# Tuning a nanobody against a single-stranded DNA-binding protein

The target is a single-stranded DNA-binding protein from Bacteroidales. The nanobody's site spans several β-strands, a neighbouring loop and the C-terminal stretch of the chain shown. All structures and binding effects here are inferred by computation, and none has been measured.

Target sequence: MEQLNRIELRGNVGSVRLQAVGDKQVAKLTVATNYIYKGKDGEAVIETTWHNVTAWEGKNIANLSKVEKGDKVHILGRLRNQKFIGNDGVERTAYDVLASKLEILDEDEYLQYES

Starting nanobody: QVQLQESGGGLVQPGSSLRLSCAASGFDLFPYYYHWVRQAPGKGPEWVSIILVLWRIINYATSVKGRFSISRDNPSKTLYLQMNSLRPEDSAVYYCARKPMGPRTRIEQPEGIDYRGQGTQVTVSS

Structure prediction before any mutation:
């Protein structure tokens, strides 16, 4: 049975940091996705989740120098967790999505949510 | 300087249409939510519509759904509210407003607005 680790995101870039490593570029992105639900009192609530995304220059990766704050992106990748020791000596876990595909999307319609 | 400038209000007869505009300047549009909120004399603020500009998410209050539509023009940083089939109960000052984006945002309520314009008066009278 093949194991599966697949993350798919469609959202907007919050920040991007480019770094050259040897002859390749790598980008560290934050990407926001929104989930809309009806709260306890029947009111609409938007839950915003920020994802850390790492994208190396590559075949299915859009030109990283053209990725900008606010861009709509479609990302396929895998979830990674990394443990580290904070300044207080406490072990913590950070996660990111390692992109295998990154595509900058055109925005051409609005999505209306059910309230 | 952050600025939201509403325009397009006026006095119209029932059944008419109006198009309100909100010009944004002095700030990045991300990461904020944008709303149209209205306030009639002697009443509290009433949420009308939301647009999440960069995520293209919209919704409307039940009282205006099907009659009003919100849109934007990215080059001019302008938001619009098209109001059709206007009724006397739609009479109010209409405000364009923004909310900072947080982890959970209540979007059908006027609380949490950090900037709004001076408003534009819409009067629908028979």
């Amino acid at each position: 049975m093949e194991q599966l680790n697949r993350i798919e995101l469609r959202g907007n870039v919050g920040s991007v940091r480019l770094q050259a490593v040897g002859d390749k570029q790598v980008a560290k992105l934050t990407v926001a996705t929104n989930y809309i639900y009806k709260g306890k009192d029947g009111e609409a609530v938007i839950e915003t989740t920020w994802h850390n995304v790492t994208a190396w220059e590559g075949k299915n990766i859009a030109n990283l120098s053209k990725v900008e704050k606010g861009d709509k992106v479609h990302i396929l990748g895998r979830l990674r967790n990394q443990k580290f020791i904070g300044n207080d000596g406490v072990e913590r876990t950070a996660y990111d999505v390692l992109a295998s595909k990154l595509e900058i999307l055109d925005e051409d319609e609005y999505l209306q949510y059910e309230s | 300087q952050v600025q939201l400038q509403e325009s397009g209000g006026g006095l119209v007869q029932p059944g008419s249409s109006l198009r309100l505009s909100c010009a944004a300047s002095g700030f990045d549009l991300f990461p904020y939510y944008y709303h149209w909120v209205r306030q009639a004399p002697g009443k509290g603020p009433e949420w009308v519509s939301i647009i999440l500009v960069l995520w293209r998410i919209i919704n409307y209050a039940t009282s205006v759904k099907g009659r009003f539509s919100i849109s934007r023009d990215n080059p001019s940083k302008t938001l619009y509210l098209q109001m059709n089939s206007l009724r006397p109960e739609d009479s109010a000052v209409y405000y364009c407003a923004r909310k900072p984006m947080g982890p959970r945002t209540r979007i059908e309520q006027p609380e949490g607005i950090d900037y709004r314009g001076q408003g534009t008066q819409v009067t629908v009278s028979s």

Numbering runs sequentially along each chain, without an antibody scheme. Every swap is in the binder, and each variant is built on the running best and compared with it.

## CDR1, CDR2 and the target's strands

Q: Binder Phe30 rests on target Gly14, Trp50 and Lys69. Trp55 lies against target Gly11, Asn12 and Ala32, hydrogen-bonding to Asn12, while Gln109 hydrogen-bonds to target Glu43. Is binding worse or better with F30D+W55F+Q109T?

A: Far better, by prediction, and this becomes the running best. Asp30 forms a salt bridge with target Lys69, Phe55 spans target Asn12, Ala32, Asn34, Thr48 and Trp50, and Thr109 has no lasting contact. Charge pairing and a better-seated ring may both contribute.

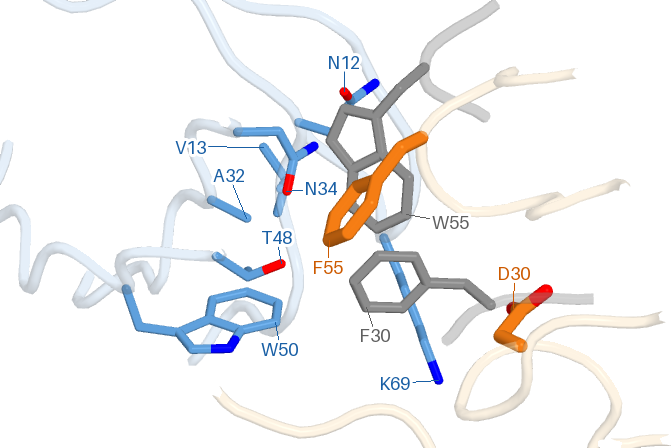
W55F and F30D near target Asn12, Trp50 and Lys69, with old side chains gray, new ones orange and target residues blue. Only one of the repeated predictions is pictured each time, with dashes for its possible hydrogen bonds; only those that persist from model to model count as bonds in the text.

Q: Binder Tyr34 has no stable target contact, and Leu52 only grazes target Tyr110. Where does Y34L+L52M land relative to the running best?

A: Above it in predicted binding, so both swaps stay. Leu34 and Met52 engage no more than their predecessors, although binder Glu108 gains contacts with target Glu43 and Ala44. The benefit may be indirect.

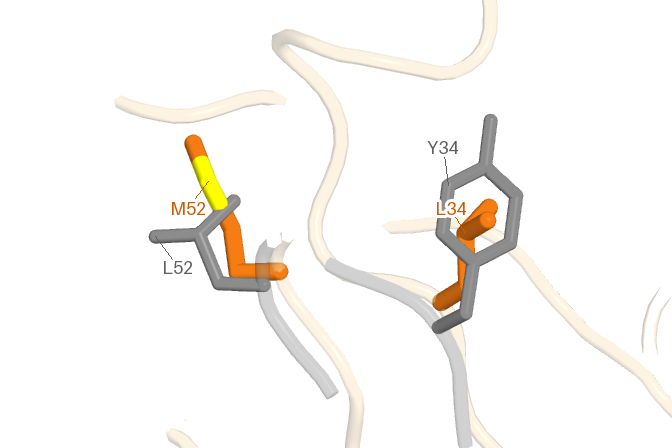
L52M and Y34L, with no target residue near enough to draw.

Q: Binder Arg56 hydrogen-bonds to the target backbone at Gly70, Glu107 and Leu111 and leans on Tyr110. Ile57 touches target Tyr113. Is binding lost with R56N+I57V?

A: Yes, predicted binding declines. Asn56 keeps target Tyr110 and Leu111 and meets Lys72, but loses the other two bonds. Val57 leaves target Tyr113. The shorter side chains probably lack reach.

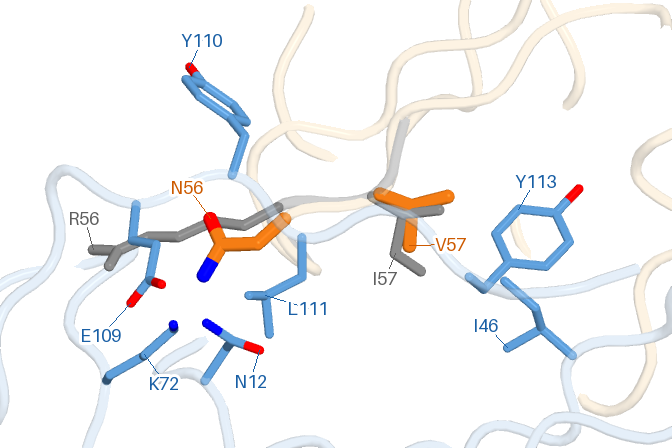
R56N and I57V beside target Lys72, Tyr110, Leu111 and Tyr113.

## CDR3, CDR2 and the strand edge

Q: Binder Asp28 and Arg104 form salt bridges with target Lys69 and Glu47, respectively. Is D28W+R104I worth synthesizing for tighter binding?

A: No, it is predicted to bind worse. Both new residues touch the same partners, but neither is charged, so losing the salt bridges is the likely cost.

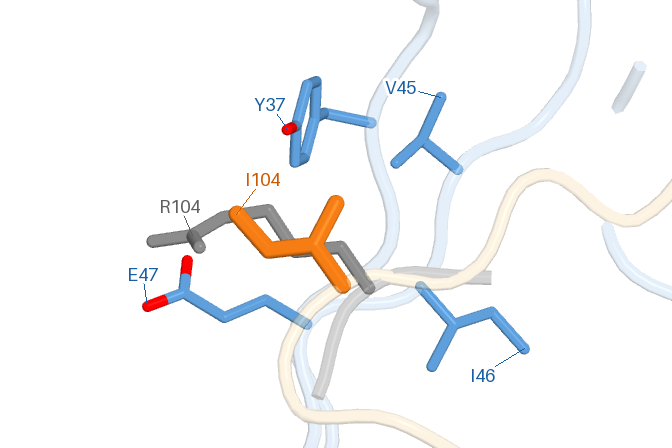
R104I near target Val45 and Glu47.

Q: Binder Ile57, Ile107 and Glu108 all touch target Tyr113. Ile107 also contacts target Ala44 and Ile46, while Glu108 touches target Glu43 and hydrogen-bonds to Ala44 and Tyr113. Does I57W+I107V+E108W give better affinity?

A: No, far poorer predicted affinity. Trp57 spreads over target Ile46, Leu111 and Tyr113, but Val107 loses that tyrosine, and Trp108 trades both hydrogen bonds for contact with target Ser115. Added bulk seems a poor substitute.

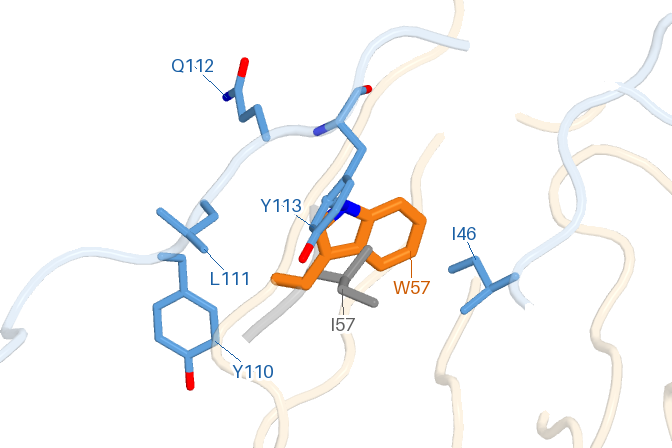
I57W among target Ile46, Leu111 and Tyr113.

Q: Binder Phe55 covers the patch around target Ala32. Ile58 rests on target Tyr110 and shares a backbone hydrogen bond with Leu111. Would F55W+I58K make a stronger or weaker binder?

A: Neither; predicted binding is comparable, and the running best stands. Trp55 covers the same patch, while Lys58 keeps the old contacts and adds target Gln112. Either ring appears acceptable here.

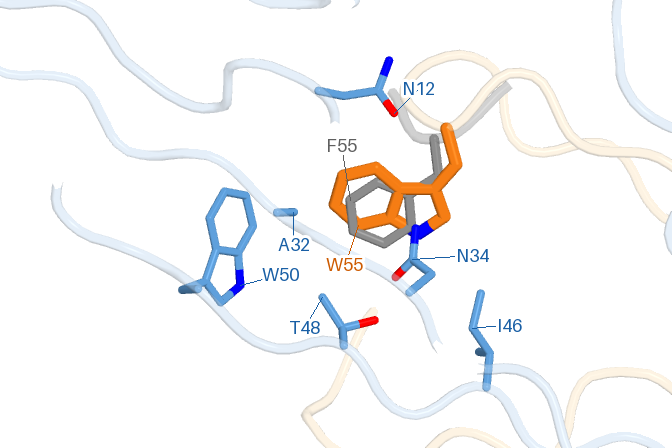
F55W against target Asn12, Ala32 and Trp50.

Q: With binder Phe55 on that patch and Glu108 bonded to target Ala44 and Tyr113, is binding worse or better with F55W+E108V?

A: Far worse, by prediction. Trp55 again keeps the patch, but Val108 touches only target Glu43. Since the previous variant tolerates Trp55, suspicion falls on the loss of Glu108's hydrogen bonds.

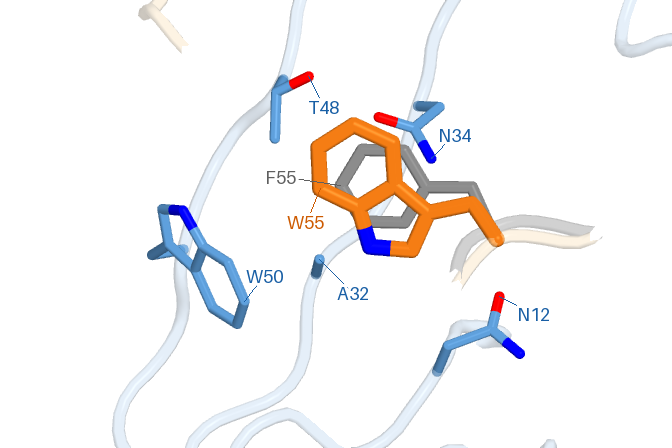
F55W with target Asn34, Thr48 and Trp50.

Q: Binder Pro103 pairs backbone to backbone with target Thr48, and Glu108 links target Ala44 and Tyr113. Where does P103G+E108T land?

A: Below the running best in predicted binding. Gly103 keeps the pairing. Thr108 holds target Ala44 and touches Ser115 but loses Tyr113. That loss, or glycine's flexibility, could be responsible.

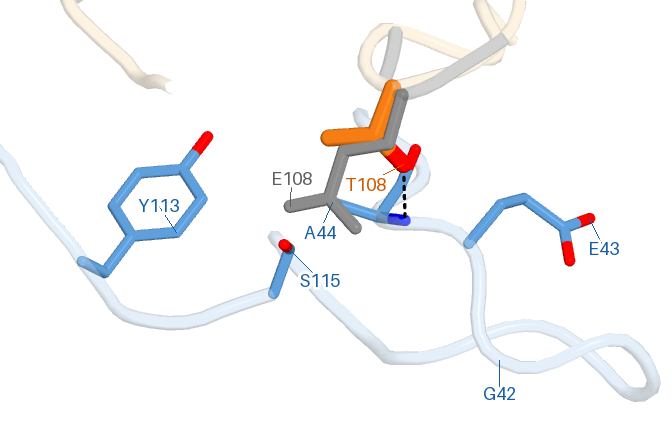
E108T near target Ala44, Tyr113 and Ser115.

Q: Binder Gly102 brushes target Thr48, and Ile107 nestles among target Ala44, Ile46 and Tyr113. Is binding lost with G102R+I107W?

A: Yes, predicted binding falls sharply. The variant cannot be placed reliably on the target, so its contacts are unknown. Crowding by either larger residue is only a guess.

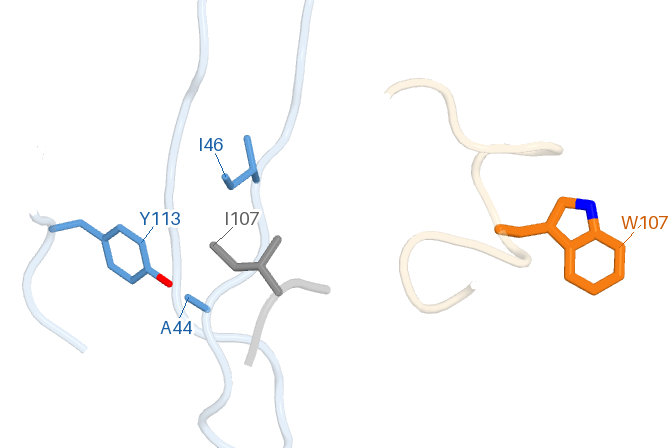
I107W laid onto the earlier design's pose, beside target Ala44, Ile46 and Tyr113.

## Around target Lys69 and the C-terminal stretch

Q: Binder Met52 grazes target Tyr110, Leu54 touches target Lys69, and Glu108 bonds to target Ala44 and Tyr113. Is M52I+L54I+E108G worth synthesizing?

A: No, weaker binding is expected. Ile52 stays peripheral and Ile54 adds a backbone hydrogen bond to target Asn12, but Gly108 hardly reaches target Tyr113. The missing glutamate is again the likeliest cause.

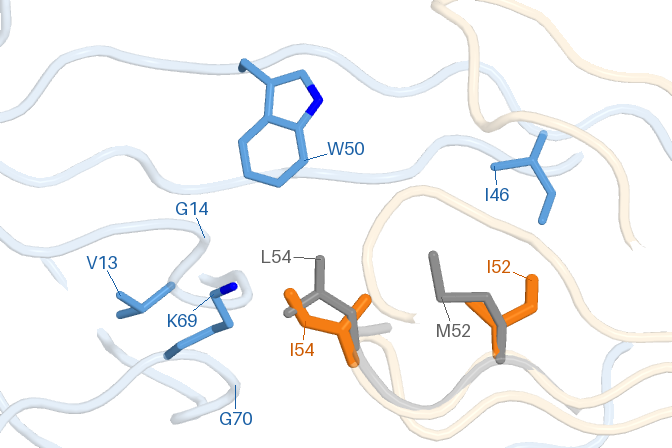
L54I and M52I near target Ile46, Trp50 and Lys69.

Q: Binder Ile58 and Pro103 make backbone bonds with target Leu111 and Thr48, respectively, and Glu108 bridges target Ala44 and Tyr113. Does I58K+P103S+E108V give better affinity?

A: No, poorer computed affinity. Both backbone bonds survive, whereas Val108 touches target Glu43 and Ser115 without hydrogen bonding. This fits a preference for a hydrogen-bond acceptor with some reach.

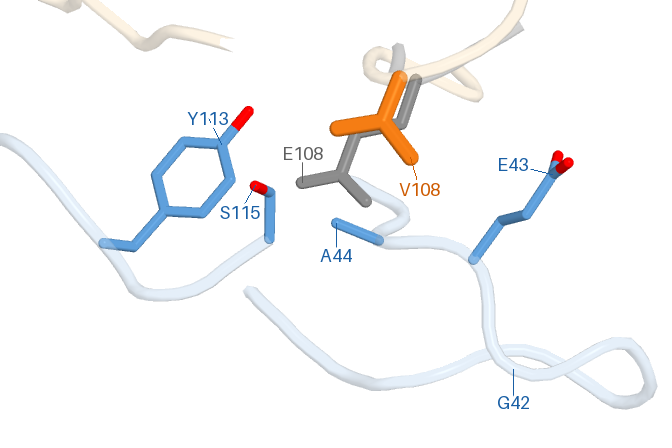
E108V beside target Glu43, Ala44, Tyr113 and Ser115.

Q: Binder Asp30 now only skims target Lys69, Ile58 lies along target Tyr110 and Leu111, and Ile107 shares a backbone bond with target Ala44. Would D30N+I58L+I107P bind more strongly or more weakly?

A: Neither, by prediction, so the running best stays. Asn30 still skims the lysine. Pro107, lacking an amide hydrogen, loses its bond, while Leu58 gains one with target Tyr113 and touches Gln112. These effects may cancel.

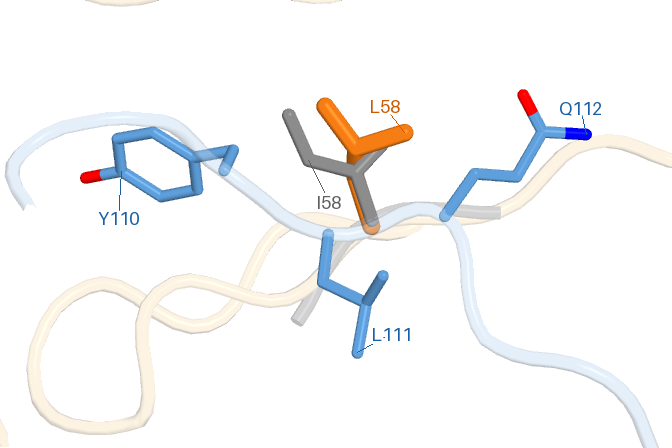
I58L along target Tyr110, Leu111 and Gln112.

Q: Binder Leu54 touches target Lys69, and Phe55 covers the patch around target Ala32. Is binding worse or better with L54H+F55L?

A: Predicted binding is far worse. His54 still meets the lysine, but Leu55 makes only glancing contact with the patch. This surface probably needs a broad ring, though His54 may share the blame.

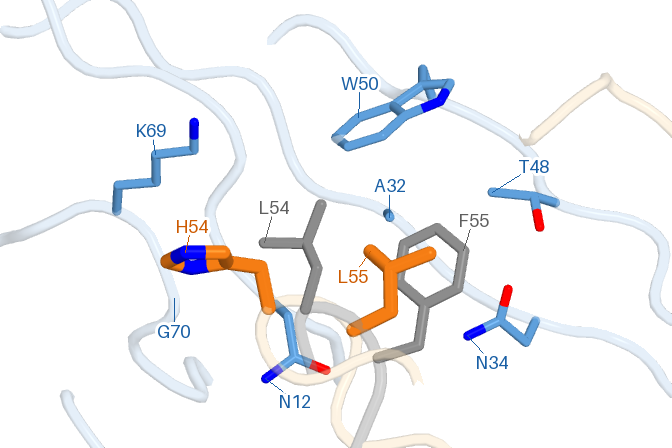
F55L and L54H near target Asn12, Ala32, Trp50 and Lys69.

## CDR3 along the target strand

Q: Binder Met52 brushes target Tyr110, and Ile107 sits against target Ala44, Ile46 and Tyr113. Where does M52I+I107L land?

A: Above the running best in predicted binding, and both swaps carry forward. Leu107 keeps the same partners, and Ile52 lightly touches target Ile46 and Tyr110. Nearby, binder Phe55, Arg56 and Ile58 gain contacts, though others are lost elsewhere. A subtly better fit is plausible, but the contacts do not settle it.

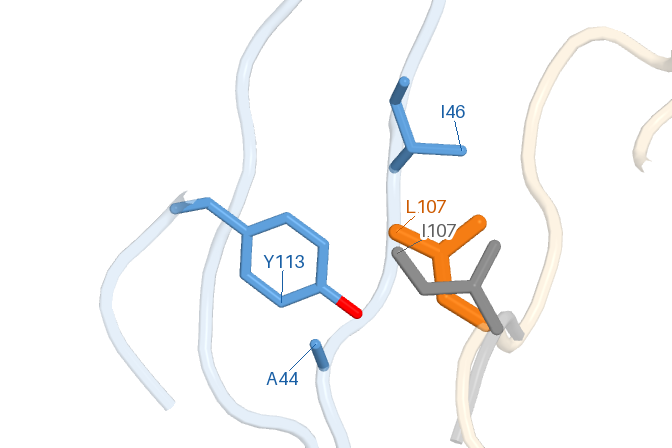
I107L among target Ala44, Ile46 and Tyr113.

Q: Binder Pro31 makes no lasting target contact, and Pro103 pairs with the backbone of target Thr48. Is binding lost with P31D+P103L?

A: No, predicted binding improves, and both swaps stay. Leu103 keeps the pairing. Asp31 forms a salt bridge with target Lys69, and binder Asp28 regains its own as Asp30 loses one. An acidic cluster probably suits this lysine, although Leu103 may also help.

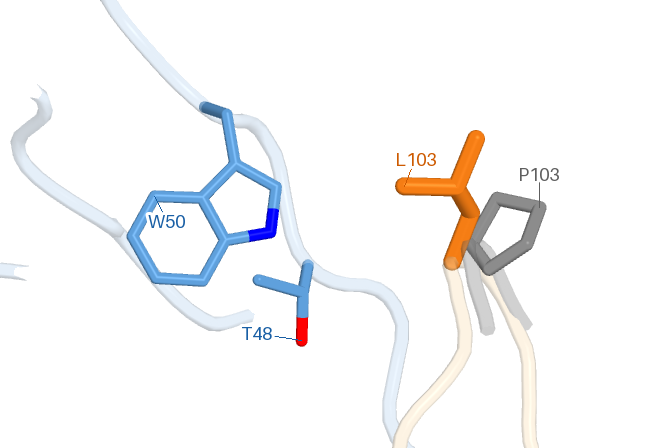
P103L near target Thr48 and Trp50.

## The whole interface

The best design overall differs from the start by F30D+P31D+Y34L+L52I+W55F+P103L+I107L+Q109T. It is predicted to bind far better, with a confidently modelled interface.

Final nanobody: QVQLQESGGGLVQPGSSLRLSCAASGFDLDDYYLHWVRQAPGKGPEWVSIIIVLFRIINYATSVKGRFSISRDNPSKTLYLQMNSLRPEDSAVYYCARKPMGLRTRLETPEGIDYRGQGTQVTVSS

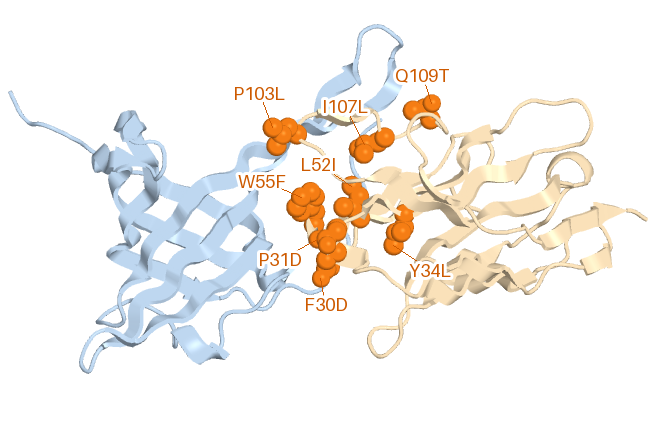
The final complex, with the target pale blue, the binder pale orange and side chains that differ from the start as orange spheres.

The predictions favor a binder that pairs its backbone with two target segments: CDR3 with Ala44, Ile46 and Thr48, and CDR2 with Leu111. These bonds persist with several different side chains at binder positions 58 and 103.

Around that frame, they favor acidic CDR1 residues facing target Lys69, an aromatic ring at binder position 55, and a medium-sized aliphatic residue such as leucine at 107. Binder Arg56 and Ile57 are worth keeping together for their reach. So is Glu108, which hydrogen-bonds to target Tyr113: every variant replacing it fares worse.

They argue against stripping the charges from binder positions 28 and 104, giving up the ring at 55, or adding bulk at 102 and 107. Because the swaps come in groups, each single-position preference remains an inference.